The target is an RsiG-like domain-containing protein from Actinomycetota. Its site is a largely hydrophobic surface, formed by helices and neighboring loops, with a few charged side chains among the leucines and methionines.

The target sequence is: MTESRRRIDRVLQPEFISDLKTIELAELRERRDLTEDVESQVSYYRRLLHGRMDLLDFELTRRKGGEERTLLEALPEILAKGMILGNEPTLRHIEVMPPIPESSGKRLIDKIMDDGVLAQLPDLTQEEIADALEKLRDFERQLSAQRKQLHLVIDRIQEEIVTRYRAQHGTPTATG

The starting design, a 78-residue minibinder, is: SDDDAGLTKEERIKKTKAQLAMLYSMRKYLQDEEDYYENLDSSDKDMVELKLMNTRFFMKVVEYFIRRKEKYLKEILS

Computed backbone of the complex, before any changes:
Amino acid sequence: MTESRRRIDRVLQPEFISDLKTIELAELRERRDLTEDVESQVSYYRRLLHGRMDLLDFELTRRKGGEERTLLEALPEILAKGMILGNEPTLRHIEVMPPIPESSGKRLIDKIMDDGVLAQLPDLTQEEIADALEKLRDFERQLSAQRKQLHLVIDRIQEEIVTRYRAQHGTPTATG
Amino acid sequence: SDDDAGLTKEERIKKTKAQLAMLYSMRKYLQDEEDYYENLDSSDKDMVELKLMNTRFFMKVVEYFIRRKEKYLKEILS
Repeated sequence: MTESRRRIDRVLQPEFISDLKTIELAELRERRDLTEDVESQVSYYRRLLHGRMDLLDFELTRRKGGEERTLLEALPEILAKGMILGNEPTLRHIEVMPPIPESSGKRLIDKIMDDGVLAQLPDLTQEEIADALEKLRDFERQLSAQRKQLHLVIDRIQEEIVTRYRAQHGTPTATG
Repeated sequence: SDDDAGLTKEERIKKTKAQLAMLYSMRKYLQDEEDYYENLDSSDKDMVELKLMNTRFFMKVVEYFIRRKEKYLKEILS
């Protein structure tokens, strides 16, 4: 996550797409591929959060009387779903960017998820479960917003790529 | 536990043993998944790290249930 967090900060800076009309097509493709790789990693984190959230939400709902099965009865289903993070193929690595320094972003995610406490779910109070769930929901909302921003960046880069291609291979020219 | 209400002692023992068998199977699956990702030579190190973190989380959950159910079974049998 540490390297991915620094890349996400870079690709979401306004300057990342401010010069699209002036850079070469090869650079456009490299920026698109980098942004798609970052989006893929954000999507993995979202799915990892959803697995934990599903567990907590099931138990909270059960304690409030909204679910007849016990957590243990549902655990194989929850585990099977939560172990599916997507079987995405290895994406191309982008080498045009300078090396991103290793950093401590991984520790933030560990604090938000607190897997040692969440794994003791049967012993948590209803308030502790609700509090943990709200913290996970807040982080998931941040990742979802970042994923939407990443899609917009990808779309902007792709739009410029298509414009370049049309200008090279036909009339009319597409943009101003 | 509350979900054992209305069960005889023998029924509780049988149910708990079935639950443990399921939990042991899930633990074995997760152990094999952990081994797989720990030995996977992948260019996407972040993806492998996330899969390991996820696998280890569910393994902690399953191990916690095993401990609780083994304790409960010992209490019923004593």

All structures and outcomes here are computed, so each statement about binding is a prediction from a modeled interface, not a measurement.

The binder uses two helices. The first lies along the target's Leu72, Pro76, Leu79 and Met83, while the second runs from the target's Tyr44 and Leu48, past Leu55, to Pro122 and Asp123. Each candidate makes substitutions in the current lead, initially the starting design, and is compared with it.

Carrying valine in place of Glu33, glycine in place of Glu49 and tyrosine in place of Phe57, the first candidate forms a complex predicted to be less stable than the starting one. Val33 loses the glutamate's contact with the target's Met83. Tyr57 keeps the target's Arg52, Leu55 and Leu118 but loses Asp115, and the binder shifts. Position 49 makes no steady contact either way, though glycine tends to destabilize helices. Any of the three could be responsible, and none is kept.

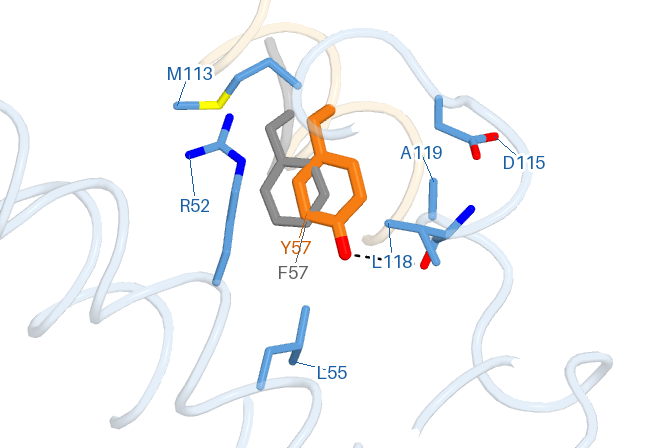
Tyrosine in place of Phe57 near the target's Arg52, Leu55, Asp115 and Leu118, with the old side chain gray, the new one orange and target residues blue. Only one of the repeated predictions is pictured each time, with dashes for its possible hydrogen bonds; a bond that most other predictions lack is treated as absent in the text.

For glycine in place of Ser43 and isoleucine in place of Met53, predicted binding is steady. The loop serine only grazes the target's His93, so glycine gives up little. Position 53, on the second helix, trades the target's Leu48 for Arg107, apparently an even exchange. The starting design remains the current lead.

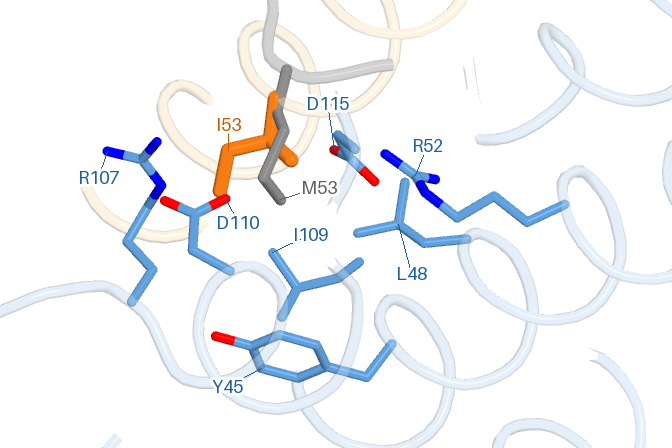
Isoleucine in place of Met53, with the target's Leu48, Arg52 and Arg107.

The short version for proline in place of Asp2 and lysine in place of Glu33: likely better binding. Position 2 has no steady target contact before or after, and Lys33 rests against the target's Met83 just as the glutamate does. Both substitutions remove negative charge, which may suit this acidic target, but the contacts do not explain the gain. This candidate becomes the current lead.

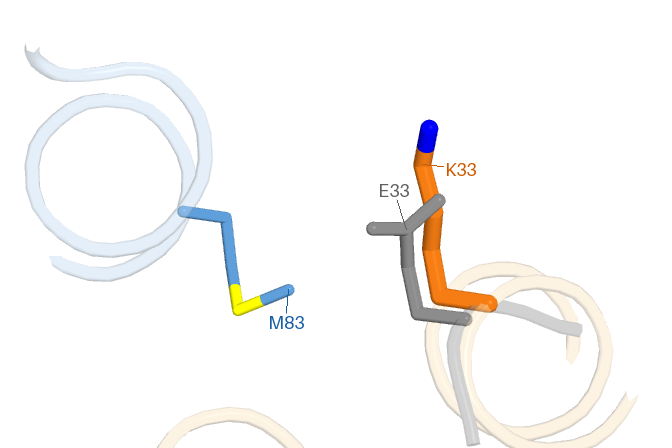
Lysine in place of Glu33, beside the target's Met83.

In our computational screen, glutamate in place of Asp44, tyrosine in place of Met53 and aspartate in place of Asn54 are together predicted to weaken binding. Glu44 loses light contacts with the target's Leu91 and Ile94. Tyr53 keeps the target's Leu48, exchanges Tyr44 for Arg52 and hydrogen-bonds to Asp110. Asp54 forms a salt bridge with the target's Arg52 but gives up a hydrogen bond to the backbone of Gly82. Asparagine can donate to a backbone carbonyl and aspartate cannot, which may be part of the cost. The current lead stands.

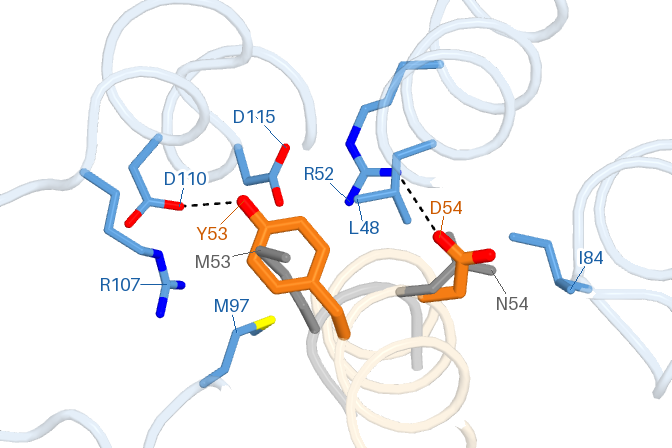
Tyrosine in place of Met53 and aspartate in place of Asn54, with the target's Leu48, Arg52 and Asp110.

With isoleucine in place of Phe58 and lysine in place of Arg68, binding is expected to fall far below that of the current lead. Phe58 covers the target's Leu79, Gly82 and Met83, whereas the smaller isoleucine reaches only Met83. Lys68 barely reaches the target's Asp123, with which arginine forms a salt bridge. The binder shifts, making new contacts along its second helix while its first loses hold of the target's Leu75 and Leu79. Two anchors seem to loosen at once, and both substitutions are dropped.

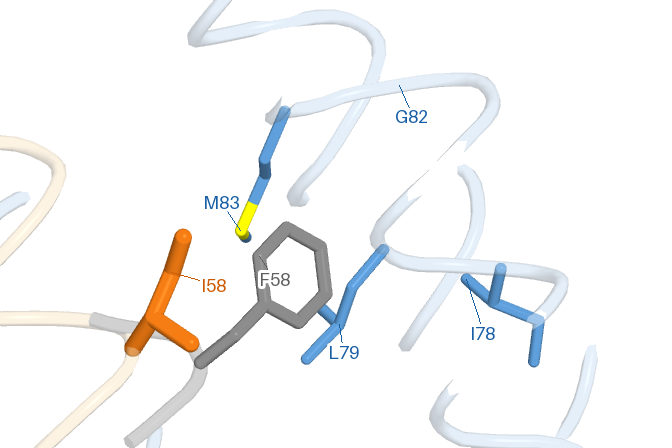
Isoleucine in place of Phe58, with the target's Ile78, Leu79, Gly82 and Met83.

Carrying aspartate in place of Pro2, the modeled complex appears as stable as the current lead. Neither residue has a steady target contact. Because this reverses half of the earlier paired change, it points to the substitution at position 33 as the source of that gain. The current lead keeps Pro2.

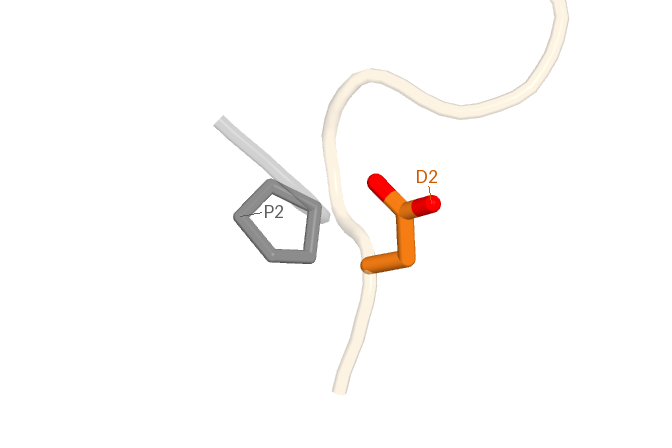
Aspartate in place of Pro2, with the old binder laid onto the new pose and no target residue near enough to draw.

For alanine in place of Leu30, tyrosine in place of Phe57 and glutamate in place of Lys60, predicted binding is far lower. No reliable pose emerges, so we can reason only from the old contacts. Alanine is probably too short to cover the target's Leu79 and Met83 as Leu30 does. Tyrosine adds a hydroxyl near the target's leucines, and glutamate puts negative charge where lysine brushes the target's Asp115. These effects cannot be separated, and the candidate is discarded.

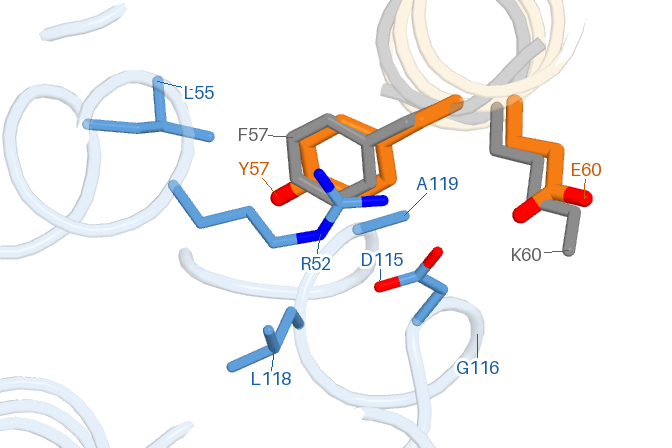
Tyrosine in place of Phe57 and glutamate in place of Lys60, laid onto the earlier design's pose near the target's Leu55, Asp115 and Leu118.

The short version for methionine in place of Lys33: likely no change in binding. Both side chains lie against the target's Met83, and elsewhere the binder's Met53 moves from the target's Leu48 to Ile109. Since a neutral chain serves equally well, the earlier benefit probably comes from removing glutamate more than from adding positive charge. Lys33 stays.

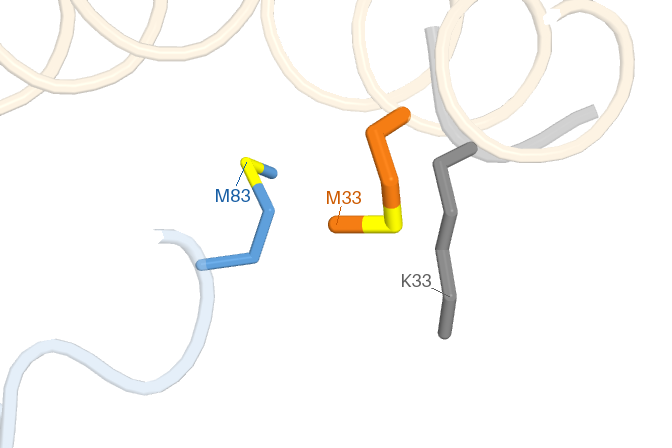
Methionine in place of Lys33, beside the target's Met83.

Phenylalanine in place of Leu50 and methionine in place of Phe58 are predicted to weaken binding severely. In the current lead, Leu50 fits against the target's Tyr44 and Leu48, and its backbone hydrogen-bonds to that tyrosine. The candidate cannot be placed with confidence, so its contacts are unknown. A ring may crowd position 50, or flexible methionine may poorly replace the flat ring over the target's Gly82. Neither is kept.

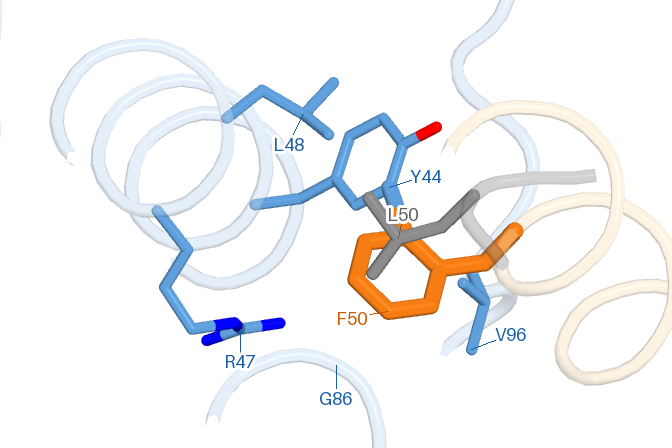
Phenylalanine in place of Leu50, with the target's Tyr44, Arg47 and Leu48.

Once isoleucine in place of Met47, aspartate in place of Met53 and tryptophan in place of Phe57 are introduced, binding is expected to stay level. Ile47 settles against the target's Tyr44 and Ile94, where methionine only skims Tyr44. Asp53 gives up the target's Tyr44 and Leu48 for a faint contact with Arg52. Trp57 loses the target's Asp115 but retains Arg52, Leu55 and Leu118, so a larger ring seems tolerable. Gains and losses may cancel, and the current lead is unchanged.

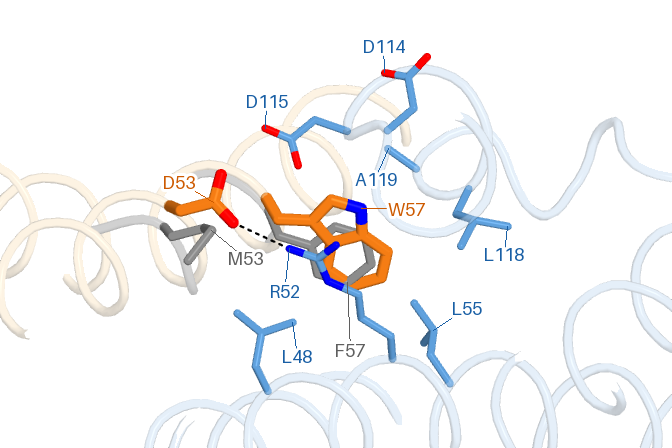
Tryptophan in place of Phe57 and aspartate in place of Met53, with the target's Leu48, Arg52, Leu55 and Leu118.

Carrying tryptophan in place of Phe58, the modeled complex appears more stable than the current lead. The indole keeps the target's Leu79, Gly82 and Met83 and also reaches Gly51, Leu55 and Ile78. Glycines leave hollows on a helix surface, and the larger ring plausibly fills that space. Elsewhere the binder's Lys69 gains the target's Leu72, while its Tyr29 and Met53 lose Leu79 and Leu48, respectively. This single substitution earns the credit and joins the current lead.

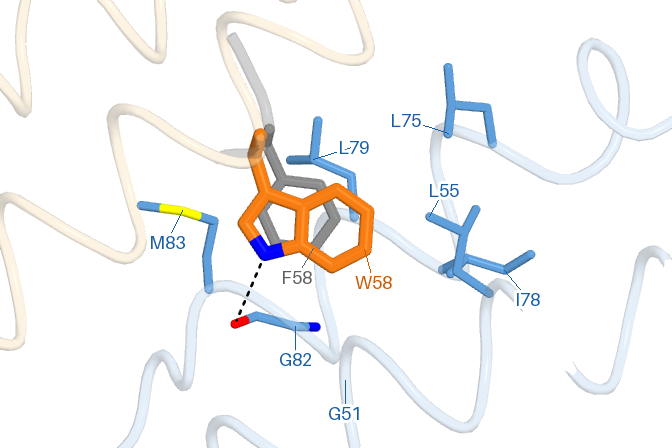
Tryptophan in place of Phe58, with the target's Gly51, Leu55, Ile78, Leu79, Gly82 and Met83.

For tyrosine in place of Phe57 and arginine in place of Lys60, predicted binding is much lower. Arg60 preserves the lysine's hydrogen bond to the backbone of the target's Asp114. Tyr57, however, holds only the target's Arg52, losing Leu55 and Leu118, and the binder's Leu50 and Val61 also lose hydrophobic contacts. Tyrosine here has now appeared in three weaker candidates. Its hydroxyl may suit the leucines poorly, although it is never tested alone. The current lead stands.

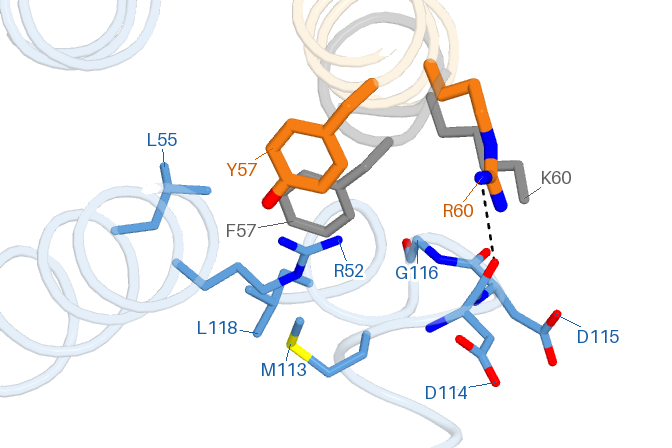
Tyrosine in place of Phe57 and arginine in place of Lys60, with the target's Arg52, Leu55, Asp114 and Leu118.

The short version for valine in place of Asp46: binding likely stays the same. Near the start of the second helix, the aspartate touches the target's Val96 and hydrogen-bonds to the backbone of Val96 and Met97. Valine cannot make those side-chain bonds and leans on the target's Gln41 instead. The trade appears even, and the current lead retains aspartate.

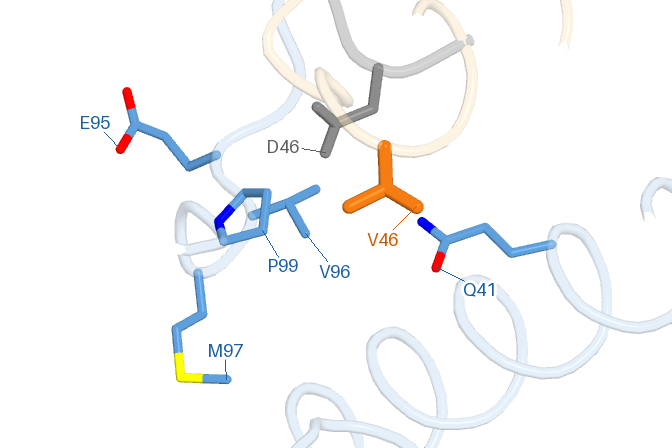
Valine in place of Asp46, with the target's Gln41, Val96 and Met97.

In the computed comparison, glutamine in place of Phe57 weakens binding sharply. Glutamine hydrogen-bonds to the target's Arg52 and to the backbone of Met113, against which it also packs, but it abandons Leu55 and Leu118. The binder's Val61 moves from the target's Leu75 to Leu118. This isolated substitution suggests that hydrogen bonds cannot repay the loss of a ring against these leucines. Phe57 stays.

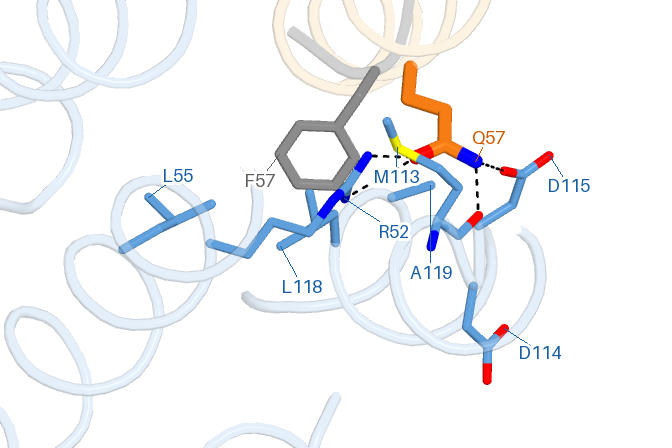
Glutamine in place of Phe57, with the target's Arg52, Leu55, Met113 and Leu118.

With glycine in place of Leu23, phenylalanine in place of Lys33 and aspartate in place of Ser43, binding is expected to decrease greatly. Phe33 adds the target's Leu85 to Met83, while Asp43 loses marginal contacts with its Leu91 and Ile94. Gly23 no longer touches the target's Leu72, and the binder's Phe65 loses both Leu72 and Leu75. Glycine is the likeliest cause, since it removes a hydrophobic side chain and can loosen the first helix, but it is not isolated. All three are dropped.

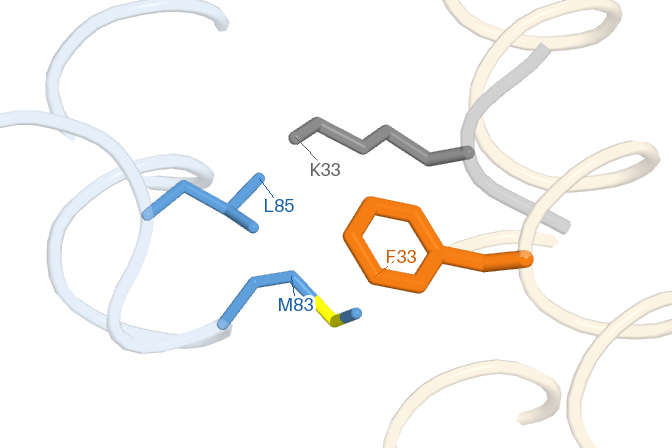
Phenylalanine in place of Lys33, with the target's Met83 and Leu85.

Carrying aspartate in place of Gln19, glutamate in place of Asp44 and leucine in place of Met47, the complex is predicted to be about as stable as the current lead. Asp19 still meets the target's Leu72. Glu44 leaves the target's Ile94 and just reaches Glu95, while Leu47 keeps Tyr44 but loses Gln41 and Leu91. The binder's Leu50 also loses the target's Leu48. These contacts seem to matter little, and nothing is carried forward.

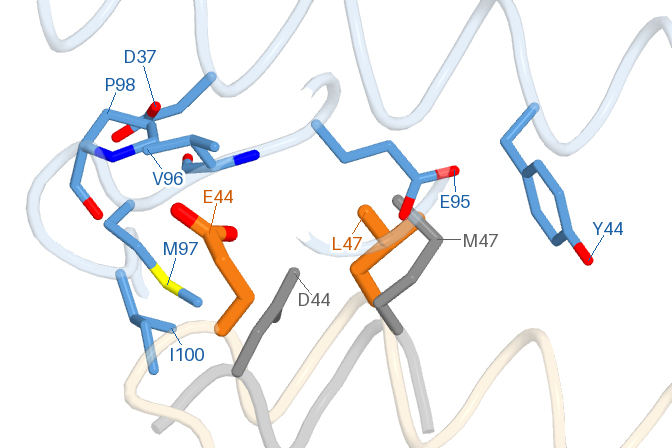
Leucine in place of Met47 and glutamate in place of Asp44, with the target's Tyr44, Glu95 and Val96.

For valine in place of Asp46, methionine in place of Lys51 and phenylalanine in place of Met53, predicted binding is higher. Val46 trades backbone hydrogen bonds for packing against the target's Gln41, Met97 and Ile100. Met51 moves from the target's Tyr44 and Glu88 to Leu85, and Phe53 from Asp114 to Leu48. The binder's Leu50 loses Leu48, but its Tyr37 gains a hydrogen bond to the target's Glu88, and its Val48 and Asn54 gain Pro89 and Leu85, respectively. Better hydrophobic matching is a reasonable explanation. Valine alone makes no difference, so the gain seems to need one or both of its partners. All three enter the current lead.

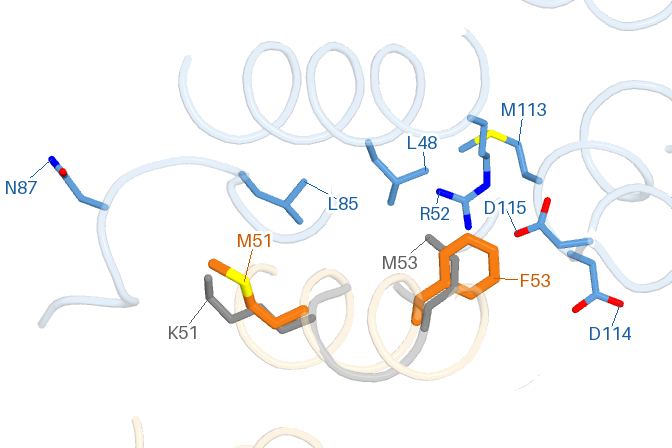
Phenylalanine in place of Met53 and methionine in place of Lys51, with the target's Leu48, Leu85 and Asp114.

The short version for lysine in place of Tyr37, phenylalanine in place of Lys60 and tyrosine in place of Phe65: likely worse binding. Lys37 loses the hydrogen bond to the target's Glu88 and only brushes Met83. Phe60 packs more firmly on the target's Ala119, but Tyr65 loses Leu75 while keeping Leu71, Leu72 and Pro122. The binder shifts, and although its Trp58 gains a hydrogen bond to the backbone of the target's Gly82, the recent contacts with Leu85 and Pro89 disappear. No single cause can be assigned, and the current lead stands.

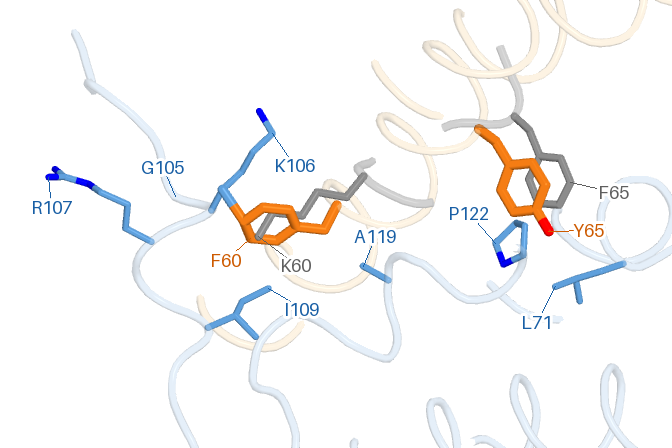
Tyrosine in place of Phe65 and phenylalanine in place of Lys60, with the target's Leu71, Ala119 and Pro122.

The best design overall therefore carries Pro2, Lys33, Val46, Met51, Phe53 and Trp58. It is predicted to bind far better than the starting design, and its interface is modeled with confidence.

Its sequence is: SPDDAGLTKEERIKKTKAQLAMLYSMRKYLQDKEDYYENLDSSDKVMVELMLFNTRFWMKVVEYFIRRKEKYLKEILS

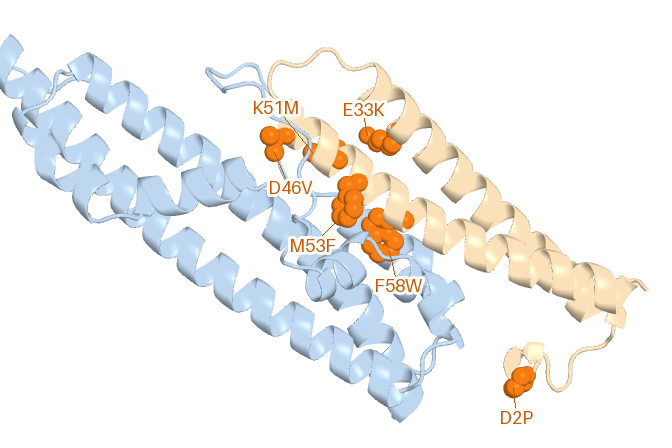
The whole final complex, with the target pale blue, the binder pale orange and side chains that differ from the start as orange spheres.

For this target, the predictions favor an aromatic center on the binder's second helix. The clearest evidence is for tryptophan at position 58, over the target's Gly51 and Gly82, and phenylalanine at 57, against its Leu55 and Leu118. Around them, they favor hydrophobic residues at binder positions 46, 51 and 53, taken as a group, and lysine or methionine over glutamate at 33.

Evidence for the other positions comes from combined substitutions. It supports keeping the binder's Leu23, Leu30, Leu50 and Phe65 for hydrophobic packing, along with its Asn54, Tyr37 and Arg68 as polar partners for the target's Gly82 backbone, Glu88 and Asp123, respectively. The predictions disfavor glutamine and probably tyrosine at 57, as well as combinations that shrink the side chains at 23, 30 or 58. In these models, new polar contacts do not make up for leaving the target's hydrophobic center uncovered.